Engineer: How can a small protein grip an exposed strand edge, which needs backbone hydrogen bonds, while also covering the greasy side chains and satisfying the polar ones nearby? Our target is a GNAT family N-acetyltransferase from Bacteroidaceae.

The target sequence is: MTEEALRTIDTLIIAFAANKPIGFMCIQDQKIEALFLAPGHIGKGIGKRLIRLAINRYKAFYIDVNEQNAQATDIYRHLGFEVFRRNETDSQGNPFPILHMQLKLHKGGR

The starting minibinder is: GIRFFEINFGNVRNPERRRKLIADLRELKRGMEEQEREGEYTREAPEEIKRILRRLLARARGEDAEDEEEIERYVERIERALE

Analyst: The binder's first strand pairs with the target's strand from L12 to F16, and its first helix lies across the target's F24 and F36. All structures and binding effects here are computed, so however plausible, they remain unmeasured predictions.

Engineer: Each step changes the binder, starting from the best design so far. What about R to H at position 3, M to A at 32 and E to Q at 79?

Analyst: R3 hydrogen-bonds to the target's F16, A18 and N19, M32 covers P21 through F24 and F36, and E79 has no lasting partner. The step is predicted to weaken binding. The binder shifts, H3 retains only F16, and A32 only F24. Shortening both side chains probably costs coverage.

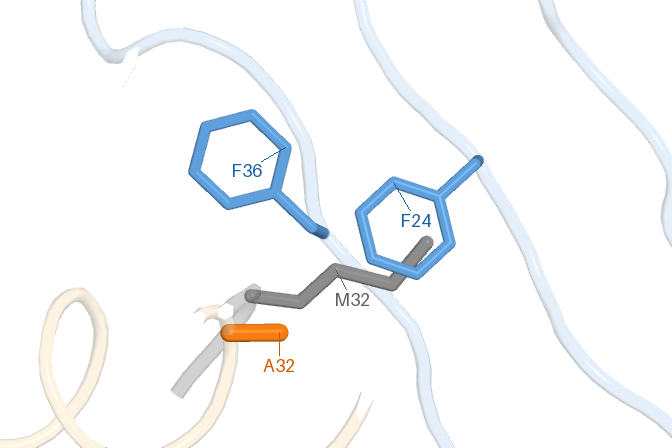
M to A at position 32 near target F24 and F36, old binder overlaid on the new placement, with the old side chain gray, the new orange and target residues blue. The close-ups each come from a single predicted structure, whose polar contacts are dashed; the description keeps to bonds found in a majority of the models.

Engineer: And F to V at position 4, V to I at 12 and T to F at 42?

Analyst: F4 nestles among the target's I13, A15, R49 and L50, V12 has no regular contact, and T42 grazes K20. Binding becomes much less likely, by the model. No reliable complex emerges, so I can only suspect that valine underfills the ring's pocket.

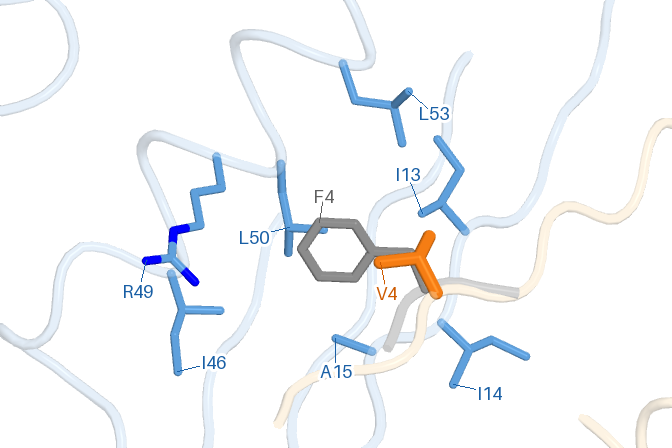
F to V at position 4, with target I13, A15, R49 and L50.

Engineer: Take F to Y at position 9, L to S at 25 and L to A at 28.

Analyst: F9 bonds to the target's D10 backbone and touches L12, L25 meets L12 and C26, and L28 meets F24. Predicted binding weakens sharply. In a displaced binder, Y9 only brushes D10, S25 loses its partners and A28 meets F16. Lost hydrophobic cover is a likely cause.

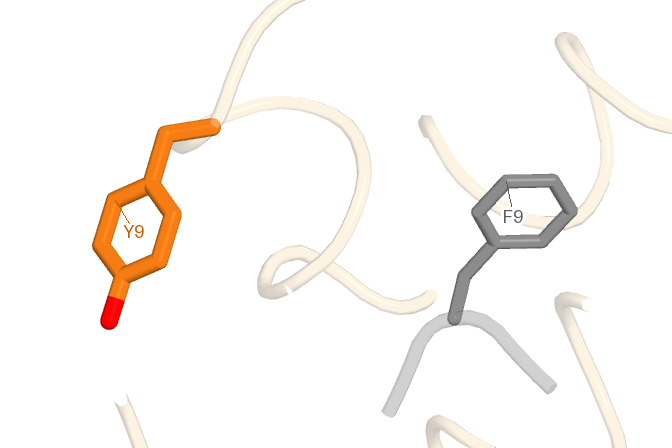
F to Y at position 9, old binder overlaid on the new placement, with no target residue close enough to draw.

Engineer: How about I to E at position 22, L to M at 53 and I to L at 78?

Analyst: Only L53 has a steady target partner, F16. Predicted binding is essentially unchanged, so the starting design stays. M53 moves to the target's I14 while L78 and the binder's L82 reach F16, perhaps an even trade.

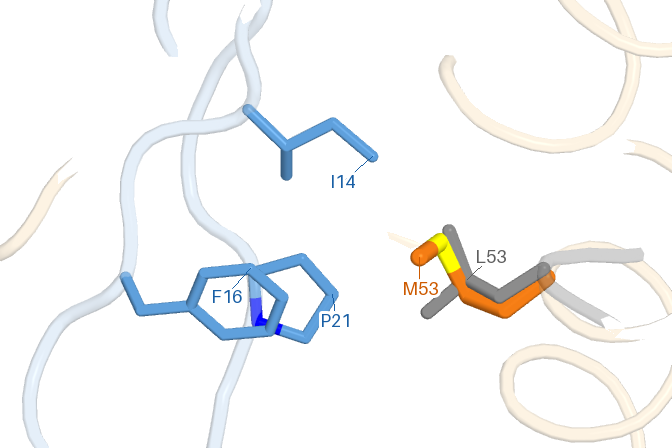
L to M at position 53, with target I14, F16 and P21.

Engineer: Suppose we combine R to H at position 3, M to A at 32 and Q to A at 35.

Analyst: R3 and M32 have their original contacts, while Q35 touches the target's K20 and bonds to the P21 backbone. This variant is less likely to bind, by the model. H3 keeps only its backbone bond to F16, and the binder shifts, with both alanines against F36. Neither holds P21, which may matter.

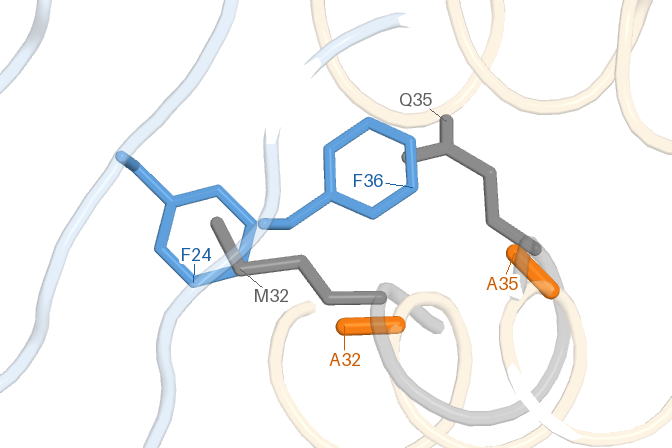
M to A at position 32 and Q to A at 35 near target F24 and F36, old binder overlaid on the new placement.

Engineer: What follows from I to L at position 2, L to V at 28 and E to K at 36?

Analyst: I2 touches the target's F16, A17 and I46, and L28 touches F24. E36 lies against A38 and P39, hydrogen-bonding to G40 and H41. The changes are predicted to weaken binding greatly, and the binder's placement is uncertain. Lysine cannot accept hydrogen bonds as glutamate does, though either other change could contribute.

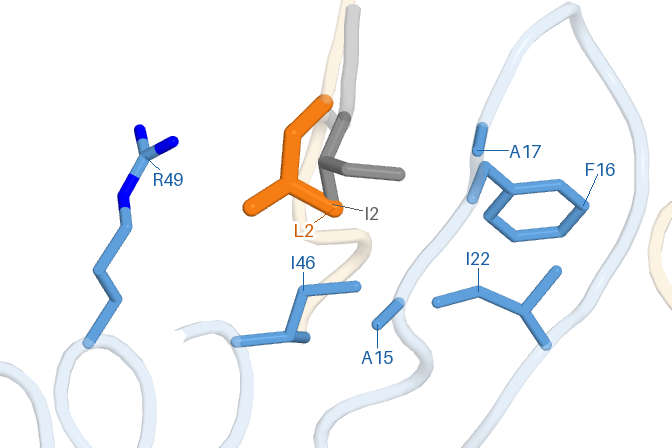
I to L at position 2, with target F16, A17 and I46.

Engineer: Consider E to D at position 6, L to R at 21 and A to I at 81.

Analyst: E6 leans on and hydrogen-bonds to the target's Y58, A81 touches N19, and L21 has no steady partner. The model makes binding far less likely. D6 keeps Y58 and adds a salt bridge to R57, but the binder moves and I81 loses N19. The other changes may disturb the helices.

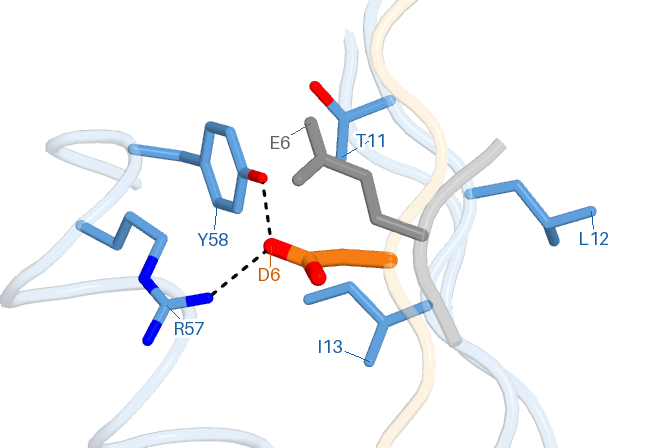
E to D at position 6, with target R57 and Y58.

Engineer: And R to L at position 13, M to W at 32 and A to L at 45?

Analyst: M32 spans its broad patch, while R13 skims the target's L6 and A45 skims N19 and P21. Predicted binding is much weaker. The binder shifts, neither leucine finds a partner, and W32 touches only F36. A rigid ring may fit less well than flexible methionine.

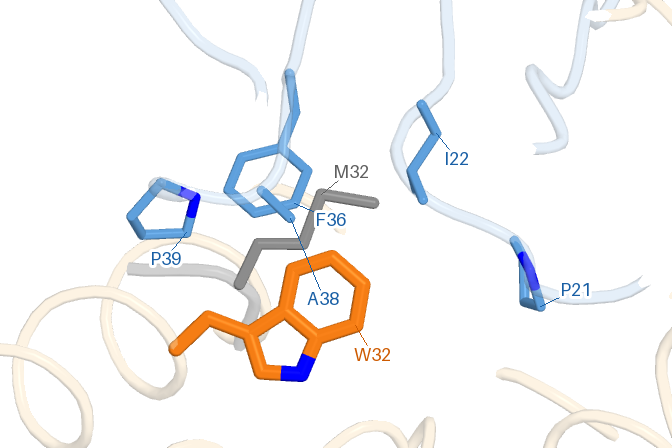
M to W at position 32 near target P21, I22 and F36, old binder overlaid on the new placement.

Engineer: What of R to L at position 3, R to Y at 13 and A to K at 81?

Analyst: R3 bonds to the target's F16, A18 and N19, R13 brushes L6, and A81 touches N19. Together these changes are predicted to weaken binding. The binder shifts, and of those contacts only the backbone bond to F16 survives. Releasing the target's A18 and N19 loop could be responsible.

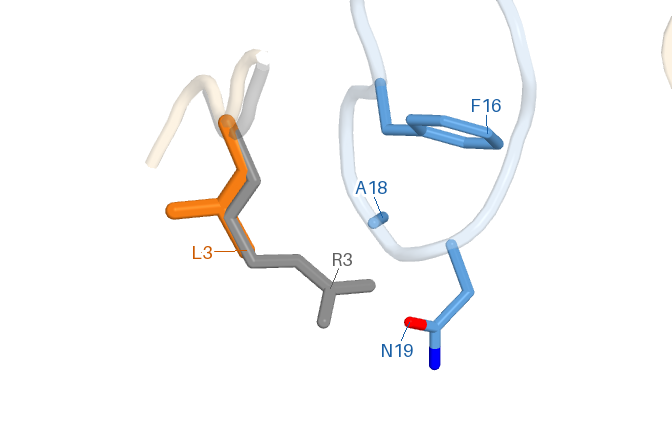
R to L at position 3, with target F16, A18 and N19.

Engineer: Take E to D at position 6, E to R at 40 and Y to E at 41.

Analyst: E6 holds the target's Y58, E40 grazes K20, and Y41 has no regular contact. The step is predicted to strengthen binding, making this the best design so far. D6 again bridges to R57, and the binder's N8 gains a bond to Y58, while R40 and E41 add no contacts. The polar network may help, but D6 also appeared in a much weaker variant and is never changed alone.

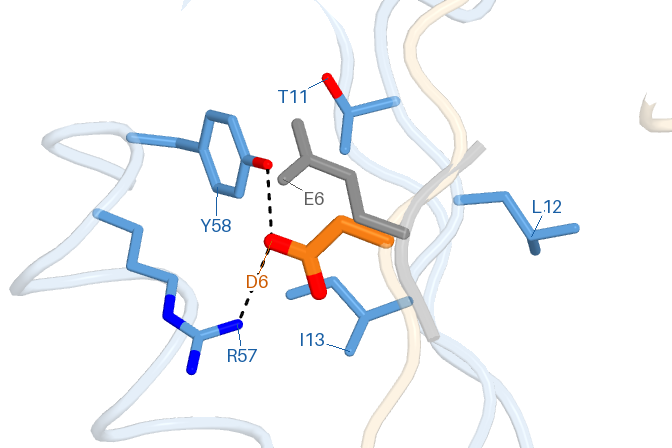
E to D at position 6, with target R57 and Y58.

Engineer: From there, what about R to H at position 3, D to E at 6 and Q to V at 35?

Analyst: R3 now bonds only to the target's F16 backbone, D6 holds R57 and Y58, and Q35 holds K20 and P21. Binding is less likely, by the model. H3 keeps the backbone bond and E6 keeps both partners, so the salt bridge does not require aspartate. Likelier costs are V35's inability to bond to P21 and the loss of N8's bond to Y58.

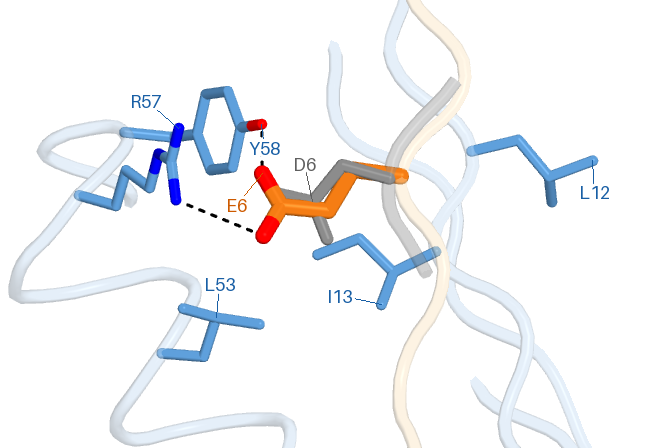
D to E at position 6, with target I13, R57 and Y58.

Engineer: And F to Y at position 4, N to Y at 8 and E to R at 44?

Analyst: F4's pocket now includes the target's L53, N8 bonds to T11 and Y58, and E44 skims N19 and K20. Predicted binding weakens. Y4 loses R49, R44 finds no partner, and Y8 merely rests on D10. Giving up asparagine's hydrogen bonds is a plausible cost.

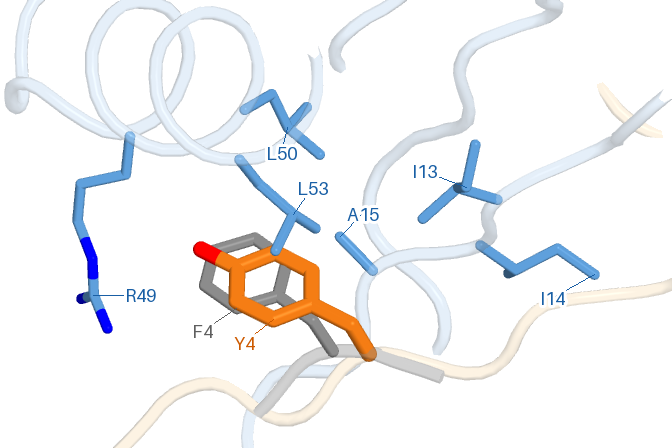
F to Y at position 4, with target I13, A15, R49, L50 and L53.

Engineer: How do G to N at position 1, V to R at 12 and A to Y at 45 fare?

Analyst: Their contacts are all faint: G1 with the target's F16 through A18, V12 with T8 and I9, and A45 with N19 through P21. The model rates binding as far less likely and cannot place the binder reliably. Larger side chains may crowd these edges, but no contacts show that.

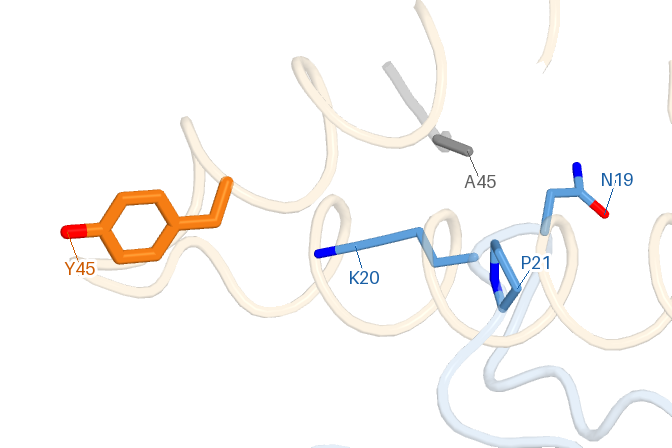
A to Y at position 45 near target N19, K20 and P21, with the variant overlaid on the earlier placement.

Engineer: Consider K to R at position 29, R to G at 40 and K to Q at 50.

Analyst: K29 lies against the target's F24 and F36, R40 grazes K20, and K50 has no steady partner. These changes are predicted to strengthen binding, and they carry forward in the best design so far. R29 keeps both rings, G40 still grazes K20, Q50 stays clear, and the binder's I78 gains F16. Arginine's flat end may suit aromatic neighbors, and less positive charge near K20 may help, but the contacts settle neither idea.

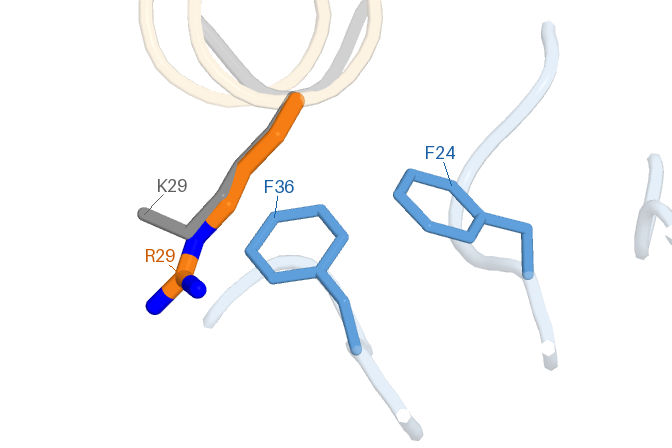
K to R at position 29, with target F24 and F36.

Engineer: What about M to A at position 32, A to Q at 45 and L to M at 53?

Analyst: M32 covers the target's P21 through F24 and F36, A45 skims the loop around K20, and L53 touches F16. This version is less likely to bind, by the model. The binder shifts, A32 retains only the rings, and Q45 loses touch. M53 reaches the target's I14, P21, G23 and F24, apparently without replacing what M32 provided.

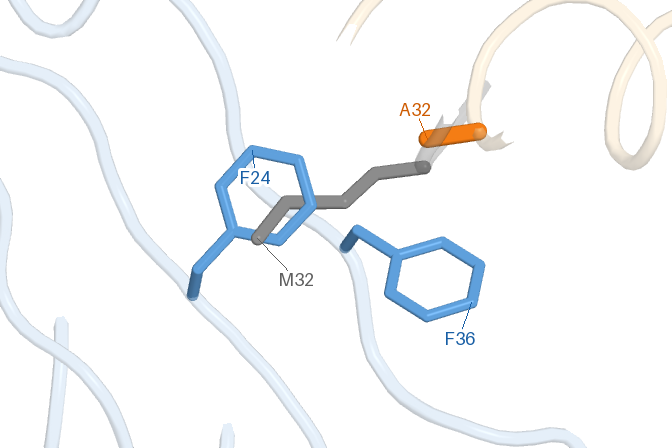
M to A at position 32 near target F24 and F36, old binder overlaid on the new placement.

Engineer: And F to Y at position 4, F to V at 9 and I to Y at 49?

Analyst: F4 fills its pocket, F9 meets the target's I9, D10 and L12, and I49 touches P21. A large weakening of binding is predicted. Y4 hydrogen-bonds to the target's R49 and Y49 keeps P21, but V9 trades L12 for T11. The binder's N8 loses its bonds and Q35 its bond to P21, probably outweighing the gain.

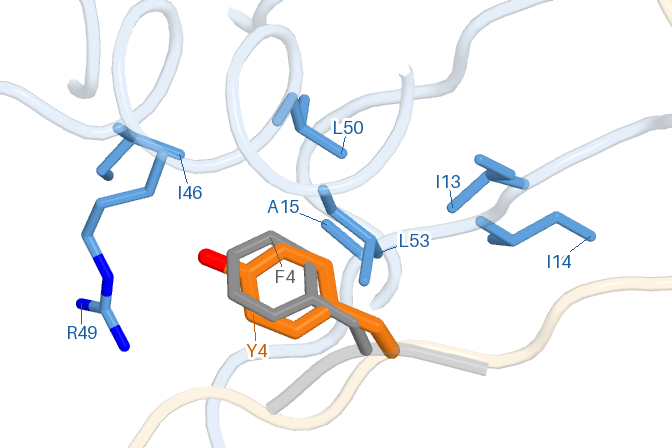
F to Y at position 4, with target I13, A15, R49, L50 and L53.

Engineer: Take F to L at position 4, D to V at 6 and I to V at 22.

Analyst: F4 occupies the same pocket, D6 holds the target's R57 and Y58, and I22 has no lasting contact. Binding is much less likely in the model. L4 misses the target's R49 and L53, V6 touches only I13, and N8's bonds vanish. A less filled pocket and a broken polar network probably both count.

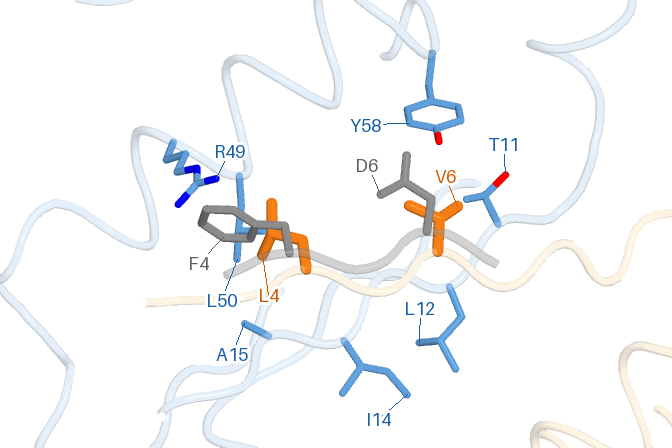
F to L at position 4 and D to V at 6, with target A15, R49, L50 and Y58.

Engineer: Suppose we use L to R at position 25, E to Q at 33 and A to L at 45.

Analyst: L25 rests on the target's I9 and L12, E33 on F36, and A45 lightly on N19 through P21. The step is predicted to weaken binding. R25 bonds to I9's backbone but leaves L12, Q33 lets go, and L45 meets P21, I22 and F36. The binder shifts and loses N8's bonds, so the new contacts may come at the expense of the original fit.

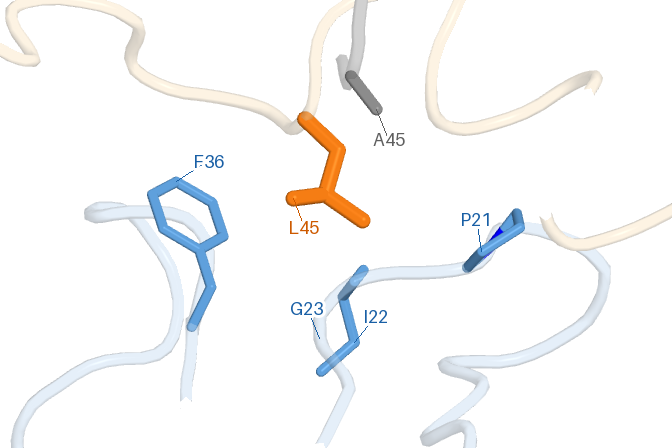
A to L at position 45 near target P21, I22 and F36, old binder overlaid on the new placement.

Engineer: And I to L at position 2, I to G at 7 and R to Y at 29?

Analyst: I2 meets the target's A17, I46 and R49, I7 pairs with and leans on L12, and R29 touches F24 and F36. Predicted binding weakens severely, with no trustworthy arrangement to inspect. Glycine could loosen the pairing strand, though both variants carrying L2 lack a reliable placement.

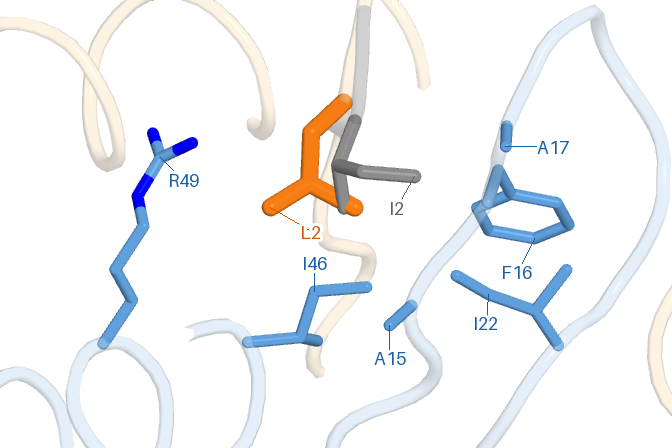
I to L at position 2, with target A17, I46 and R49.

Engineer: Which design comes out best overall?

Analyst: The one from step 14, which differs from the start by D6, R29, G40, E41 and Q50. By the model, it is far more likely to bind than the starting design, and its interface is predicted with confidence.

Its sequence is: GIRFFDINFGNVRNPERRRKLIADLRELRRGMEEQEREGGETREAPEEIQRILRRLLARARGEDAEDEEEIERYVERIERALE

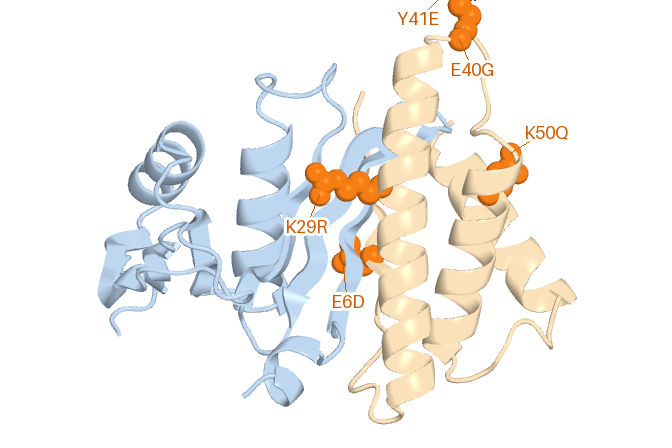
The whole final complex, with the target pale blue, the binder pale orange and side chains that differ from the start as orange spheres.

Engineer: So what does this target want from a binder?

Analyst: The predictions favor a strand whose positions 3, 5 and 7 pair with the backbone of the target's F16, I14 and L12. They favor isoleucine at binder positions 2 and 7, phenylalanine at 4 and 9, an acid at 6 facing the target's R57 and Y58, and asparagine at 8 for T11 and Y58.

On the binder's helix, they favor leucines at 25 and 28, a long basic side chain at 29, and flexible methionine at 32 over the target's P21 through F24 and F36. The binder's Q35 and E36 supply hydrogen bonds at the rim.

Since changes always come in groups, each preference is an inference. The predictions argue against shrinking the hydrophobic anchors, replacing R3 or A45, putting tryptophan at 32, or trading the polar partners at 6, 8, 35 and 36 for greasy or oppositely charged ones.